# Fitting a minibinder to the edge of a glycosyl hydrolase β-sandwich

An exposed β-strand offers a binder backbone hydrogen bonds, but water offers them too. A partner must therefore also suit the side chains nearby, which here mixed aromatic and aliphatic groups with glutamates and lysines. The target was a bacterial protein containing a glycosyl hydrolase family 38 C-terminal β-sandwich domain, and the binder was a 69-residue miniprotein. All structures and binding effects described here came from computation rather than measurement.

Target sequence: MVPPKIFQTTRHDMGKLPEEVSFFSITPSNLVMSALKKAEDRDSYILRVYNPTDGPIRGNVHVYSEIRKAYVINLNEERQKEIAVDGGHNVHFDVGSNKIETLELIF

Starting binder: SAARRARNQRDRRFGRPLAPLMLRTFAKRNGLDPKTLRPEVIQDANGRYYVAIIDKQGRILRKIYLFPQ

Backbone model:
């Protein structure tokens, strides 16, 4: 059915597309997200980031939703240290040349 | 490609469990009642999945991809 003509105005942003955002953003862009998974024994998410470059990188993971806690974990999903959450949405981490870093995020 | 298909499957797989969190964040940031919104996992023309935040009129208010690009 054709909608009523009276609702067609130029101020209503007719034709405006909804904004697109990303839930995760990893910077700088030369870092490679190599895995995302749900933790096996707890309600959290695990993110693996690979540095393919010849030098160490200080990375950041930005998340659309607020992060309650973040950890560096090992390959057995054991927490090695807690990482500060910067402003509720950013986690800073270091990753060496040709290394991975594994992060656990709790929302 | 295999890499593209794996990315699309990951985005679909994790979009559903993250959708409630995405919706609550969107509602809070925009001063909206989350009960007036619903999330839906939708595939775009390029085969990538996103979570749409949809109002009671069926309008998509926000598209949330798991990762950029």
């Amino acid at each position: 059915m054709v909608p009523p003509k009276i609702f067609q105005t130029t101020r209503h942003d007719m034709g405006k597309l909804p904004e697109e955002v990303s839930f995760f953003s990893i910077t700088p862009s030369n870092l490679v997200m190599s895995a995302l998974k749900k933790a096996e024994d707890r309600d959290s998410y695990i993110l693996r980031v690979y540095n393919p470059t010849d030098g160490p990188i200080r990375g950041n993971v930005h998340v659309y939703s607020e992060i309650r806690k973040a950890y560096v974990i090992n390959l057995n999903e054991e927490r090695q240290k807690e990482i500060a959450v910067d402003g509720g949405h950013n986690v800073h981490f270091d990753v060496g040349s040709n290394k991975i870093e594994t992060l656990e995020l709790i929302f | 490609s295999a890499a593209r298909r794996a990315r699309n499957q990951r985005d679909r797989r994790f979009g559903r469990p993250l959708a409630p969190l995405m919706l609550r964040t969107f509602a809070k940031r925009n001063g909206l009642d989350p009960k007036t919104l619903r999330p839906e996992v939708i595939q775009d023309a390029n085969g990538r999945y996103y979570v749409a935040i949809i109002d009671k009129q069926g309008r998509i208010l926000r598209k949330i991809y798991l990762f950029p690009q």

In the starting model, the binder's third strand paired with the target's backbone from E19 to F23, its first helix lay across the target's F23, Y45 and S65, and its tail reached the target's F24 and M33. Each candidate was built on the template, the best design up to that point, and compared with it. Changes always refer to binder residues.

## The helix and strand around the target's F23

The first candidate, L21F, altered a helix leucine that rested against the target's F23, S65 and F107. Binding-wise, the variant was predicted to be about unchanged, and the template stayed. Phenylalanine kept those partners and reached the target's Y45, but the binder's L18 lost the target's F23, so gains and losses may have cancelled.

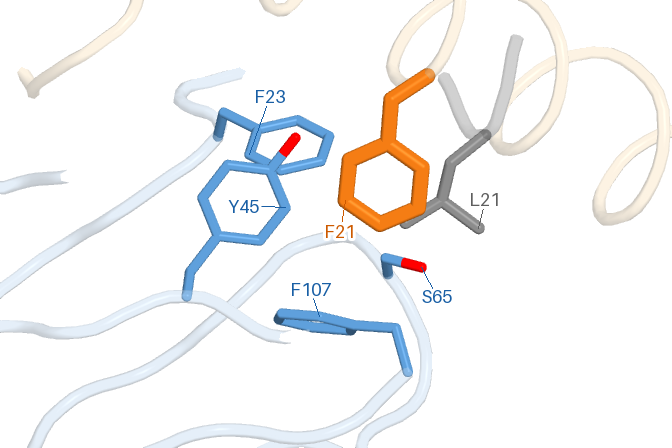
L21F beside the target's F23, Y45, S65 and F107, with the old side chain gray, the new one orange and target residues blue. The close-ups each come from a single predicted structure, whose polar contacts are dashed; only those that persist from model to model count as bonds in the text.

L21Q altered the same leucine and came with I64R, at a strand isoleucine touching the target's V21, F23 and Y64. Predicted binding trailed far behind the template's. The variant could not be placed reliably on the target. Polar and charged groups probably suited this oily patch poorly, though neither change could be blamed alone.

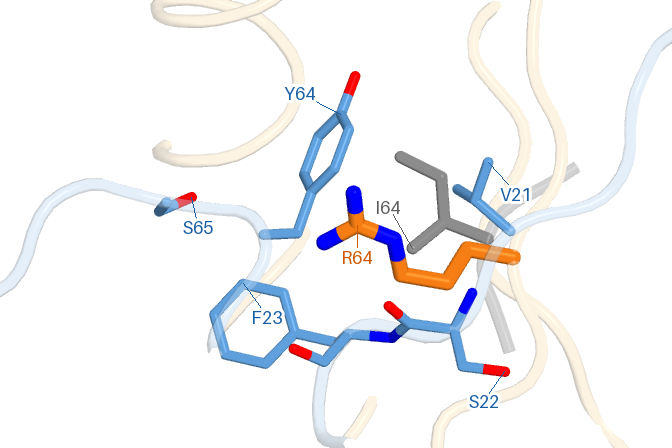
I64R, with the variant laid onto the earlier pose, near the target's V21, F23 and Y64.

## The strand and helix near the target's E19 and Y64

L61F enlarged a strand residue that only grazed the target's P18. The modelled effect on binding was unfavorable. The ring merely brushed the target's L17, P18 and E19, while the binder's L66 lost the target's F24. The extra bulk apparently bought no firm contact.

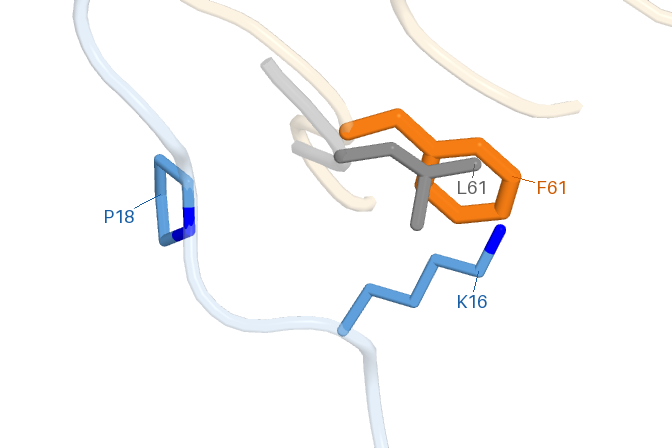
L61F near the target's K16 and P18.

R29E and R62L came together. The helix residue R29 had leaned on the target's Y64 and hydrogen-bonded to its backbone, while the strand residue R62 had touched the target's V21 and formed a salt bridge with its E19. The pair was predicted to favor binding, and this candidate became the template. E29 scarcely reached the target, but L62 lay against the target's E19, V21 and Y64, and the binder's K63 gained a salt bridge to the target's E20. Nonpolar packing at 62 was a plausible reason, although the two changes were not separated.

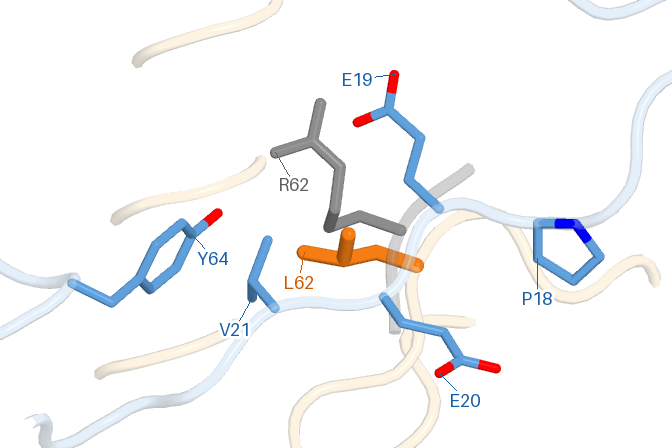
R62L among the target's E19, E20, V21 and Y64.

L62M replaced that new leucine between the target's E19, V21 and Y64. Against the template, its computed binding was judged equivalent, so leucine stayed. Methionine kept the first two partners but not the tyrosine, and the binder's K63 lost its salt bridge. A flexible nonpolar chain seemed sufficient, with neither lost contact essential.

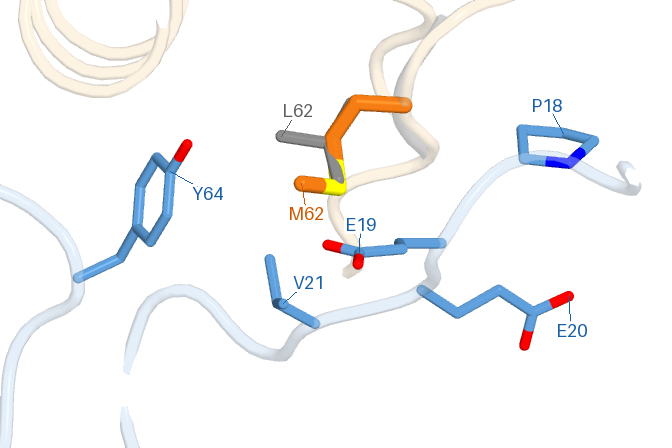
L62M among the target's E19, E20, V21 and Y64.

I64A trimmed the strand isoleucine that covered the target's V21 and F23. The prediction flagged a loss of affinity. Alanine only skimmed the valine and missed the phenylalanine. A new backbone hydrogen bond from the binder's L61 to the target's E19 apparently could not repay the lost hydrophobic burial.

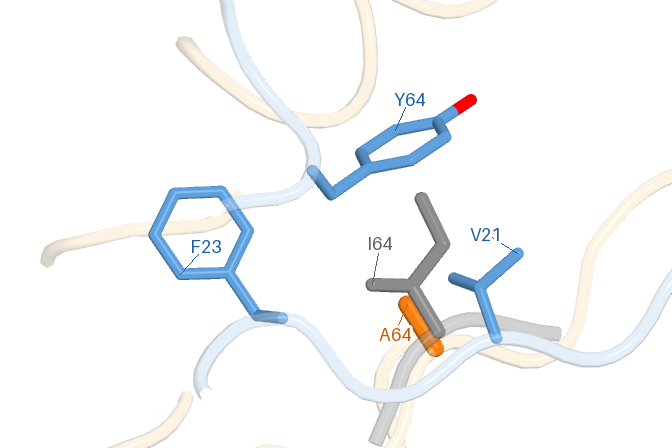
I64A facing the target's V21, F23 and Y64.

E29Y replaced the helix glutamate at the fringe of the target's Y64. Binding-wise, the variant was predicted to be much the same, and it was not kept. Tyrosine met the target's Y64 and hydrogen-bonded to its backbone and to the target's H89. Such rim bonds may have gained little over bonds to water.

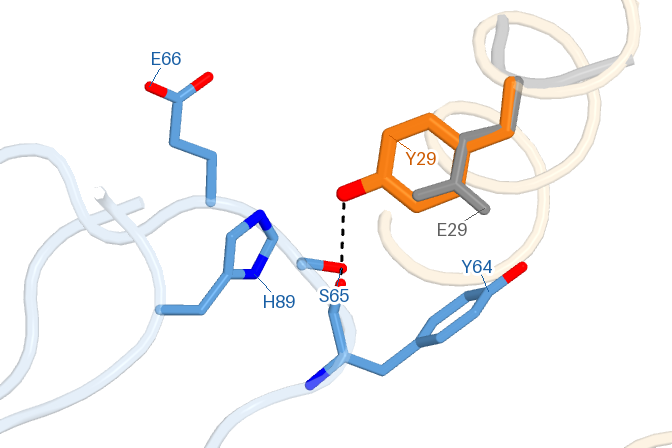
E29Y near the target's Y64, S65, E66 and H89.

## The tail, helix and strand across the site

E29D shortened the same fringe glutamate, while F67Q replaced a tail phenylalanine touching the target's F24 and M33. Predicted binding resembled that of the template, which stayed. D29 remained marginal, Q67 kept only the target's M33, and the binder's K63 again lost its salt bridge. Unless the changes offset each other, the ring at 67 was dispensable.

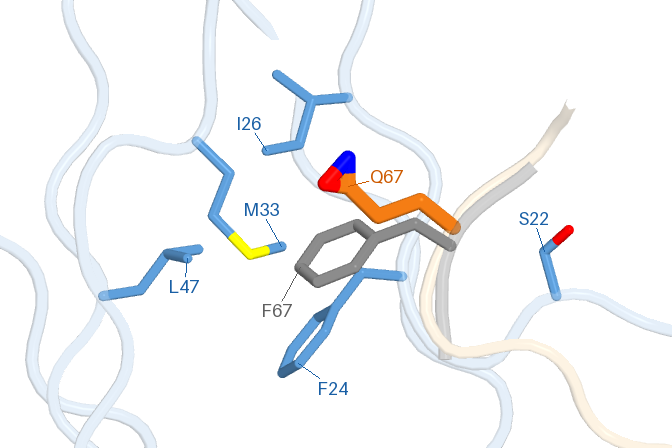
F67Q near the target's F24, I26, M33 and L47.

L21W and T25V altered neighboring helix turns. L21 had touched the target's F23, S65 and F107, and T25 had touched the target's Y64 and hydrogen-bonded to its S65. The pair's computed effect on binding was unfavorable. Tryptophan added the target's Y45, but valine could not make the hydrogen bond, and the binder's F14 and L18 lost the target's K37 and F23, respectively. Crowding, the missing hydroxyl or both could have been responsible.

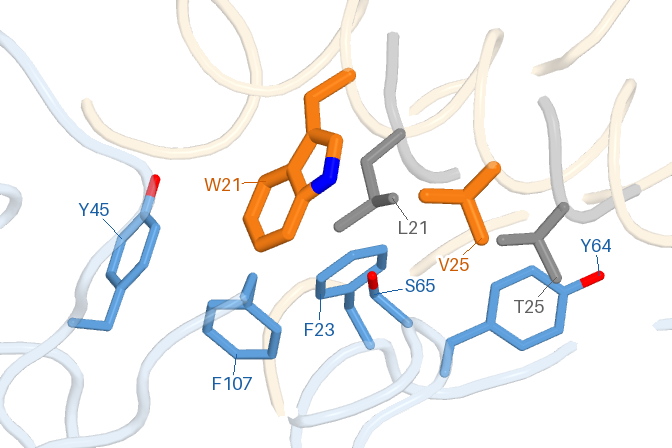
L21W and T25V beside the target's F23, Y45, Y64, S65 and F107.

L62H put an imidazole where leucine met the target's E19, V21 and Y64. This was predicted to disfavor binding strongly. Histidine found no lasting partner, the binder shifted, and its I60 and K63 left the target's P18. A rigid, polar ring probably fitted poorly where aliphatic chains had sat.

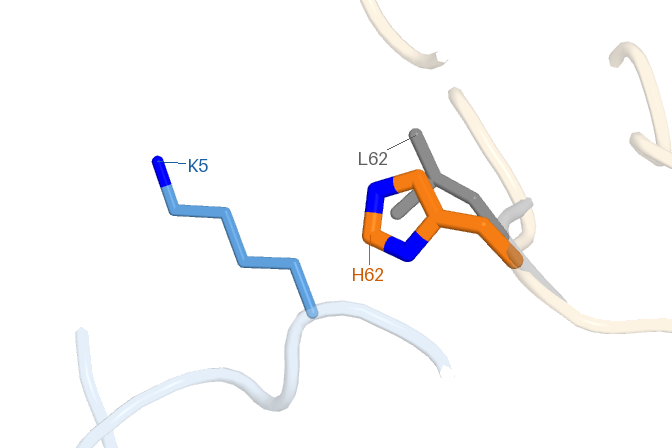
L62H, with the old binder laid onto the new pose, near the target's K5.

F67M exchanged the tail ring lying against the target's F24 and M33 for a flexible chain. Its modelled binding was judged on a par with the template's, and phenylalanine stayed. Methionine held both partners and added the target's I26, again suggesting a permissive position.

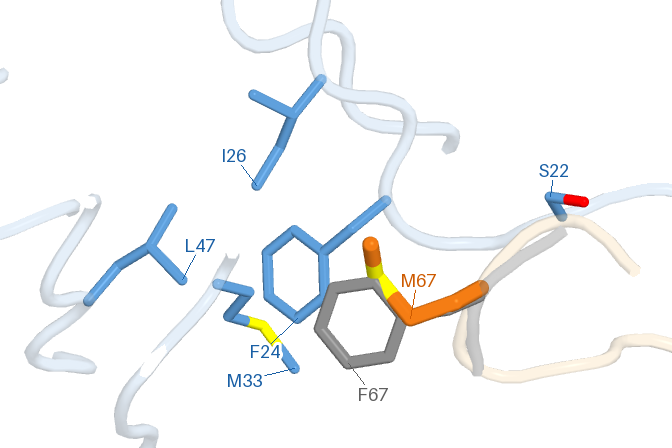
F67M near the target's F24, I26, M33 and L47.

L62F replaced the leucine by the target's E19, V21 and Y64 with a nonpolar ring. The prediction flagged a large loss of affinity. The binder shifted again, leaving F62 just brushing the target's T9. Taken with histidine, this suggested that ring shape mattered more than polarity.

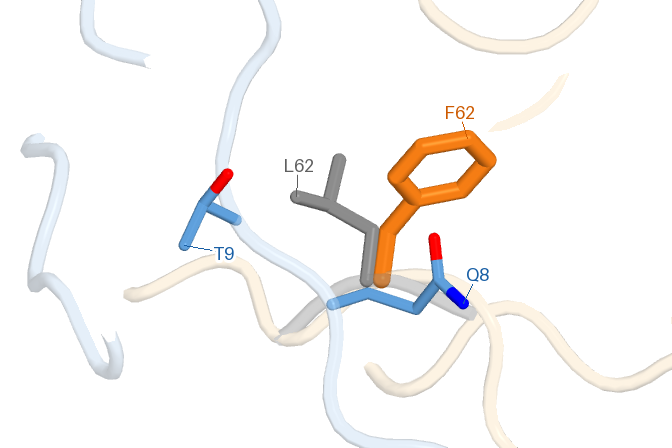
L62F, with the old binder laid onto the new pose, near the target's Q8 and T9.

## The helix by the target's K38 and Y45, and the tail by its S22

P17R replaced a helix proline that made only glancing contact with the target's Y45. Binding-wise, the variant was predicted to be improved, and it became the template. Arginine lay along the target's K38 and Y45, and the binder's F14 regained contact with both. Its long chain probably supplied packing despite the nearby positive charge, and removing proline may also have steadied the helix.

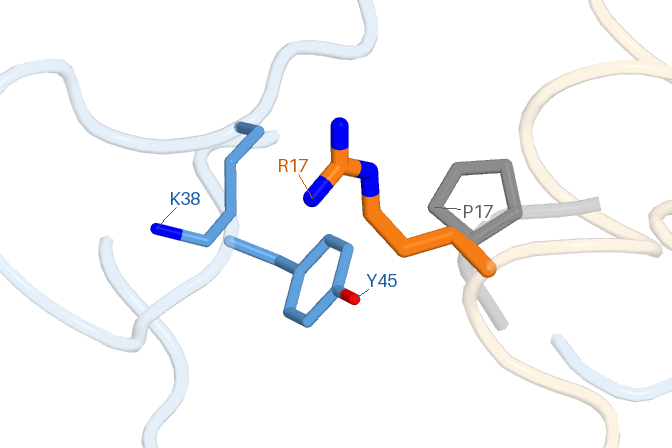
P17R beside the target's K38 and Y45.

P68N altered the tail proline resting on the target's S22 and S25. Computed binding resembled the template's, so proline stayed. The asparagine gave up that packing for a backbone hydrogen bond with the target's S22, apparently an even trade.

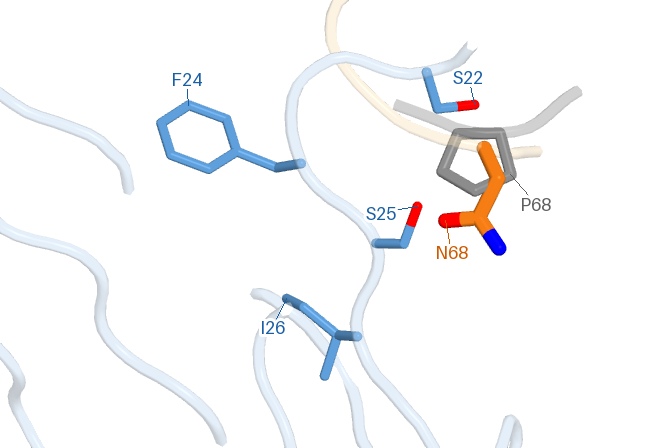
P68N near the target's S22, F24, S25 and I26.

F14M replaced the helix ring lying across the target's L36, K37, K38 and Y45. No clear effect on binding was predicted, and the change was not kept. Methionine retained all but the target's K38, although the binder's L66 lost its packing against the target's F24 and L36. Aromaticity seemed unnecessary at 14.

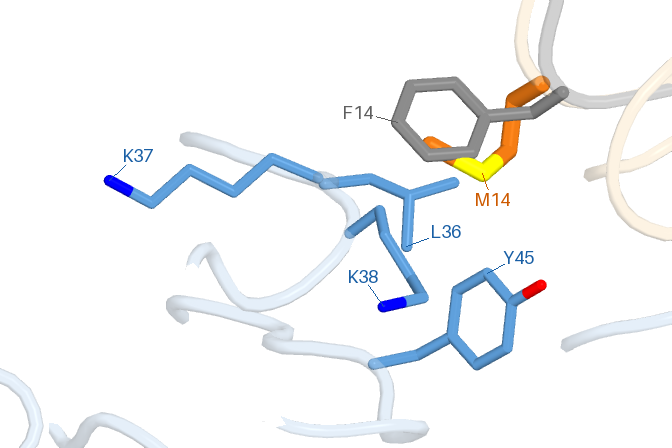
F14M against the target's L36, K37, K38 and Y45.

## The helix face and the paired strand

M22T and K63V came together. The helix residue M22 had touched the target's F23, while the strand residue K63 had touched the target's P18 and formed the salt bridge with its E20. The pair was predicted to disfavor binding strongly. The binder shifted, and T22 met the target's Y64 instead of its F23. V63 kept the backbone pairing but could not form the salt bridge. Since earlier candidates had tolerated losing that bridge, position 22 was a plausible but unproven cause.

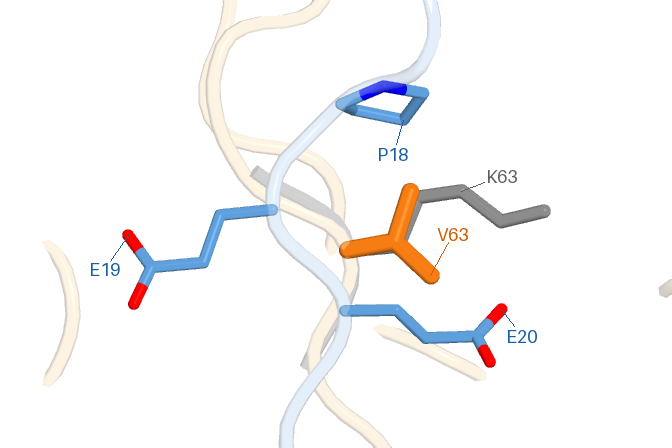
K63V, with the old binder laid onto the new pose, near the target's P18, E19 and E20.

F14I put a branched chain where the ring met the target's L36, K37, K38 and Y45. Its predicted binding was judged equivalent, and the template stayed. Like methionine, isoleucine retained all but the target's K38, so general nonpolar bulk appeared to suffice.

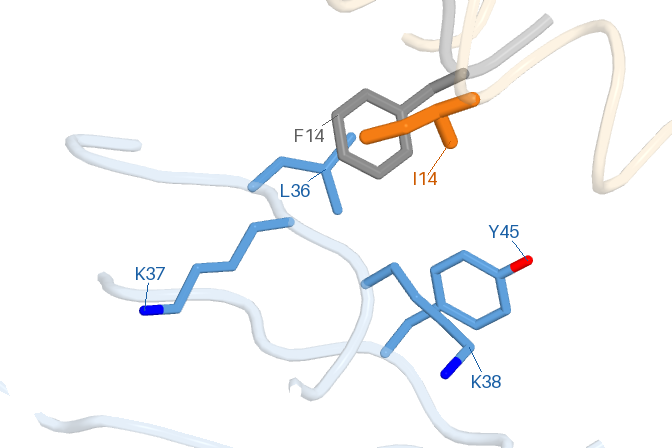
F14I against the target's L36, K37, K38 and Y45.

L18V and M22V shortened two helix residues that touched the target's F23, with L18 also reaching the target's Y45. The prediction flagged a large loss of affinity. Both valines kept those partners, so the contacts did not explain the drop. Short β-branched residues may have packed less fully or weakened the helix, but their separate effects were unknown.

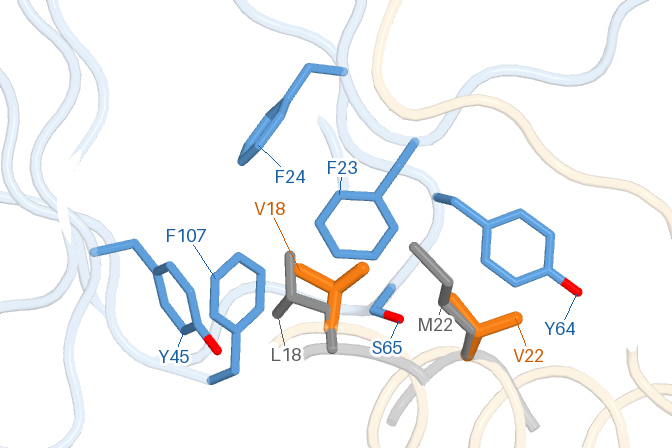
L18V and M22V near the target's F23, F24, Y45 and F107.

## What the predictions favor at this site

The best design carried P17R, R29E and R62L. It had a confidently modelled interface and was predicted to bind far better than the start.

Final binder: SAARRARNQRDRRFGRRLAPLMLRTFAKENGLDPKTLRPEVIQDANGRYYVAIIDKQGRILLKIYLFPQ

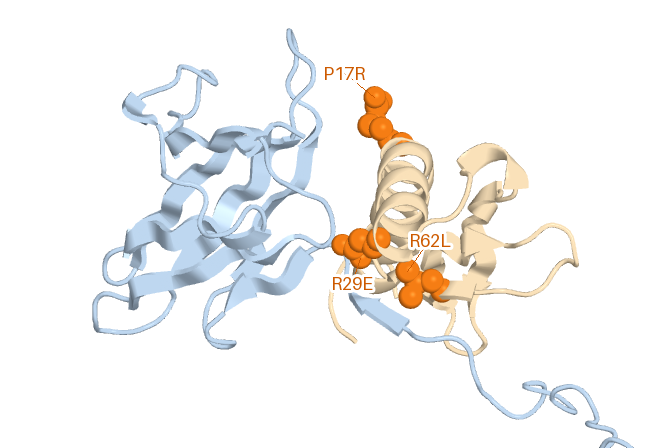
The final complex, with the target pale blue, the binder pale orange and side chains that differ from the start shown as orange spheres.

The predictions favored a binder whose residues 63 to 66 paired with the target's backbone from E19 to F24, with nonpolar side chains covering the target's V21 and F23. Binder position 64 did better with isoleucine than alanine, and position 62 took leucine or methionine. On the helix, arginine beat proline at 17, and leucine or phenylalanine served at 21. L18, M22 and the hydrogen-bonding T25 looked worth keeping, though they were only changed in pairs. Position 14 accepted each nonpolar residue tried, and 29, 67 and 68 were permissive.

The predictions argued against rings at binder positions 61 and 62 and against shrinking 64. Less specifically, they warned against making 21 and 64 polar together, combining tryptophan at 21 with valine at 25, and the paired changes that put a short β-branched residue at 22.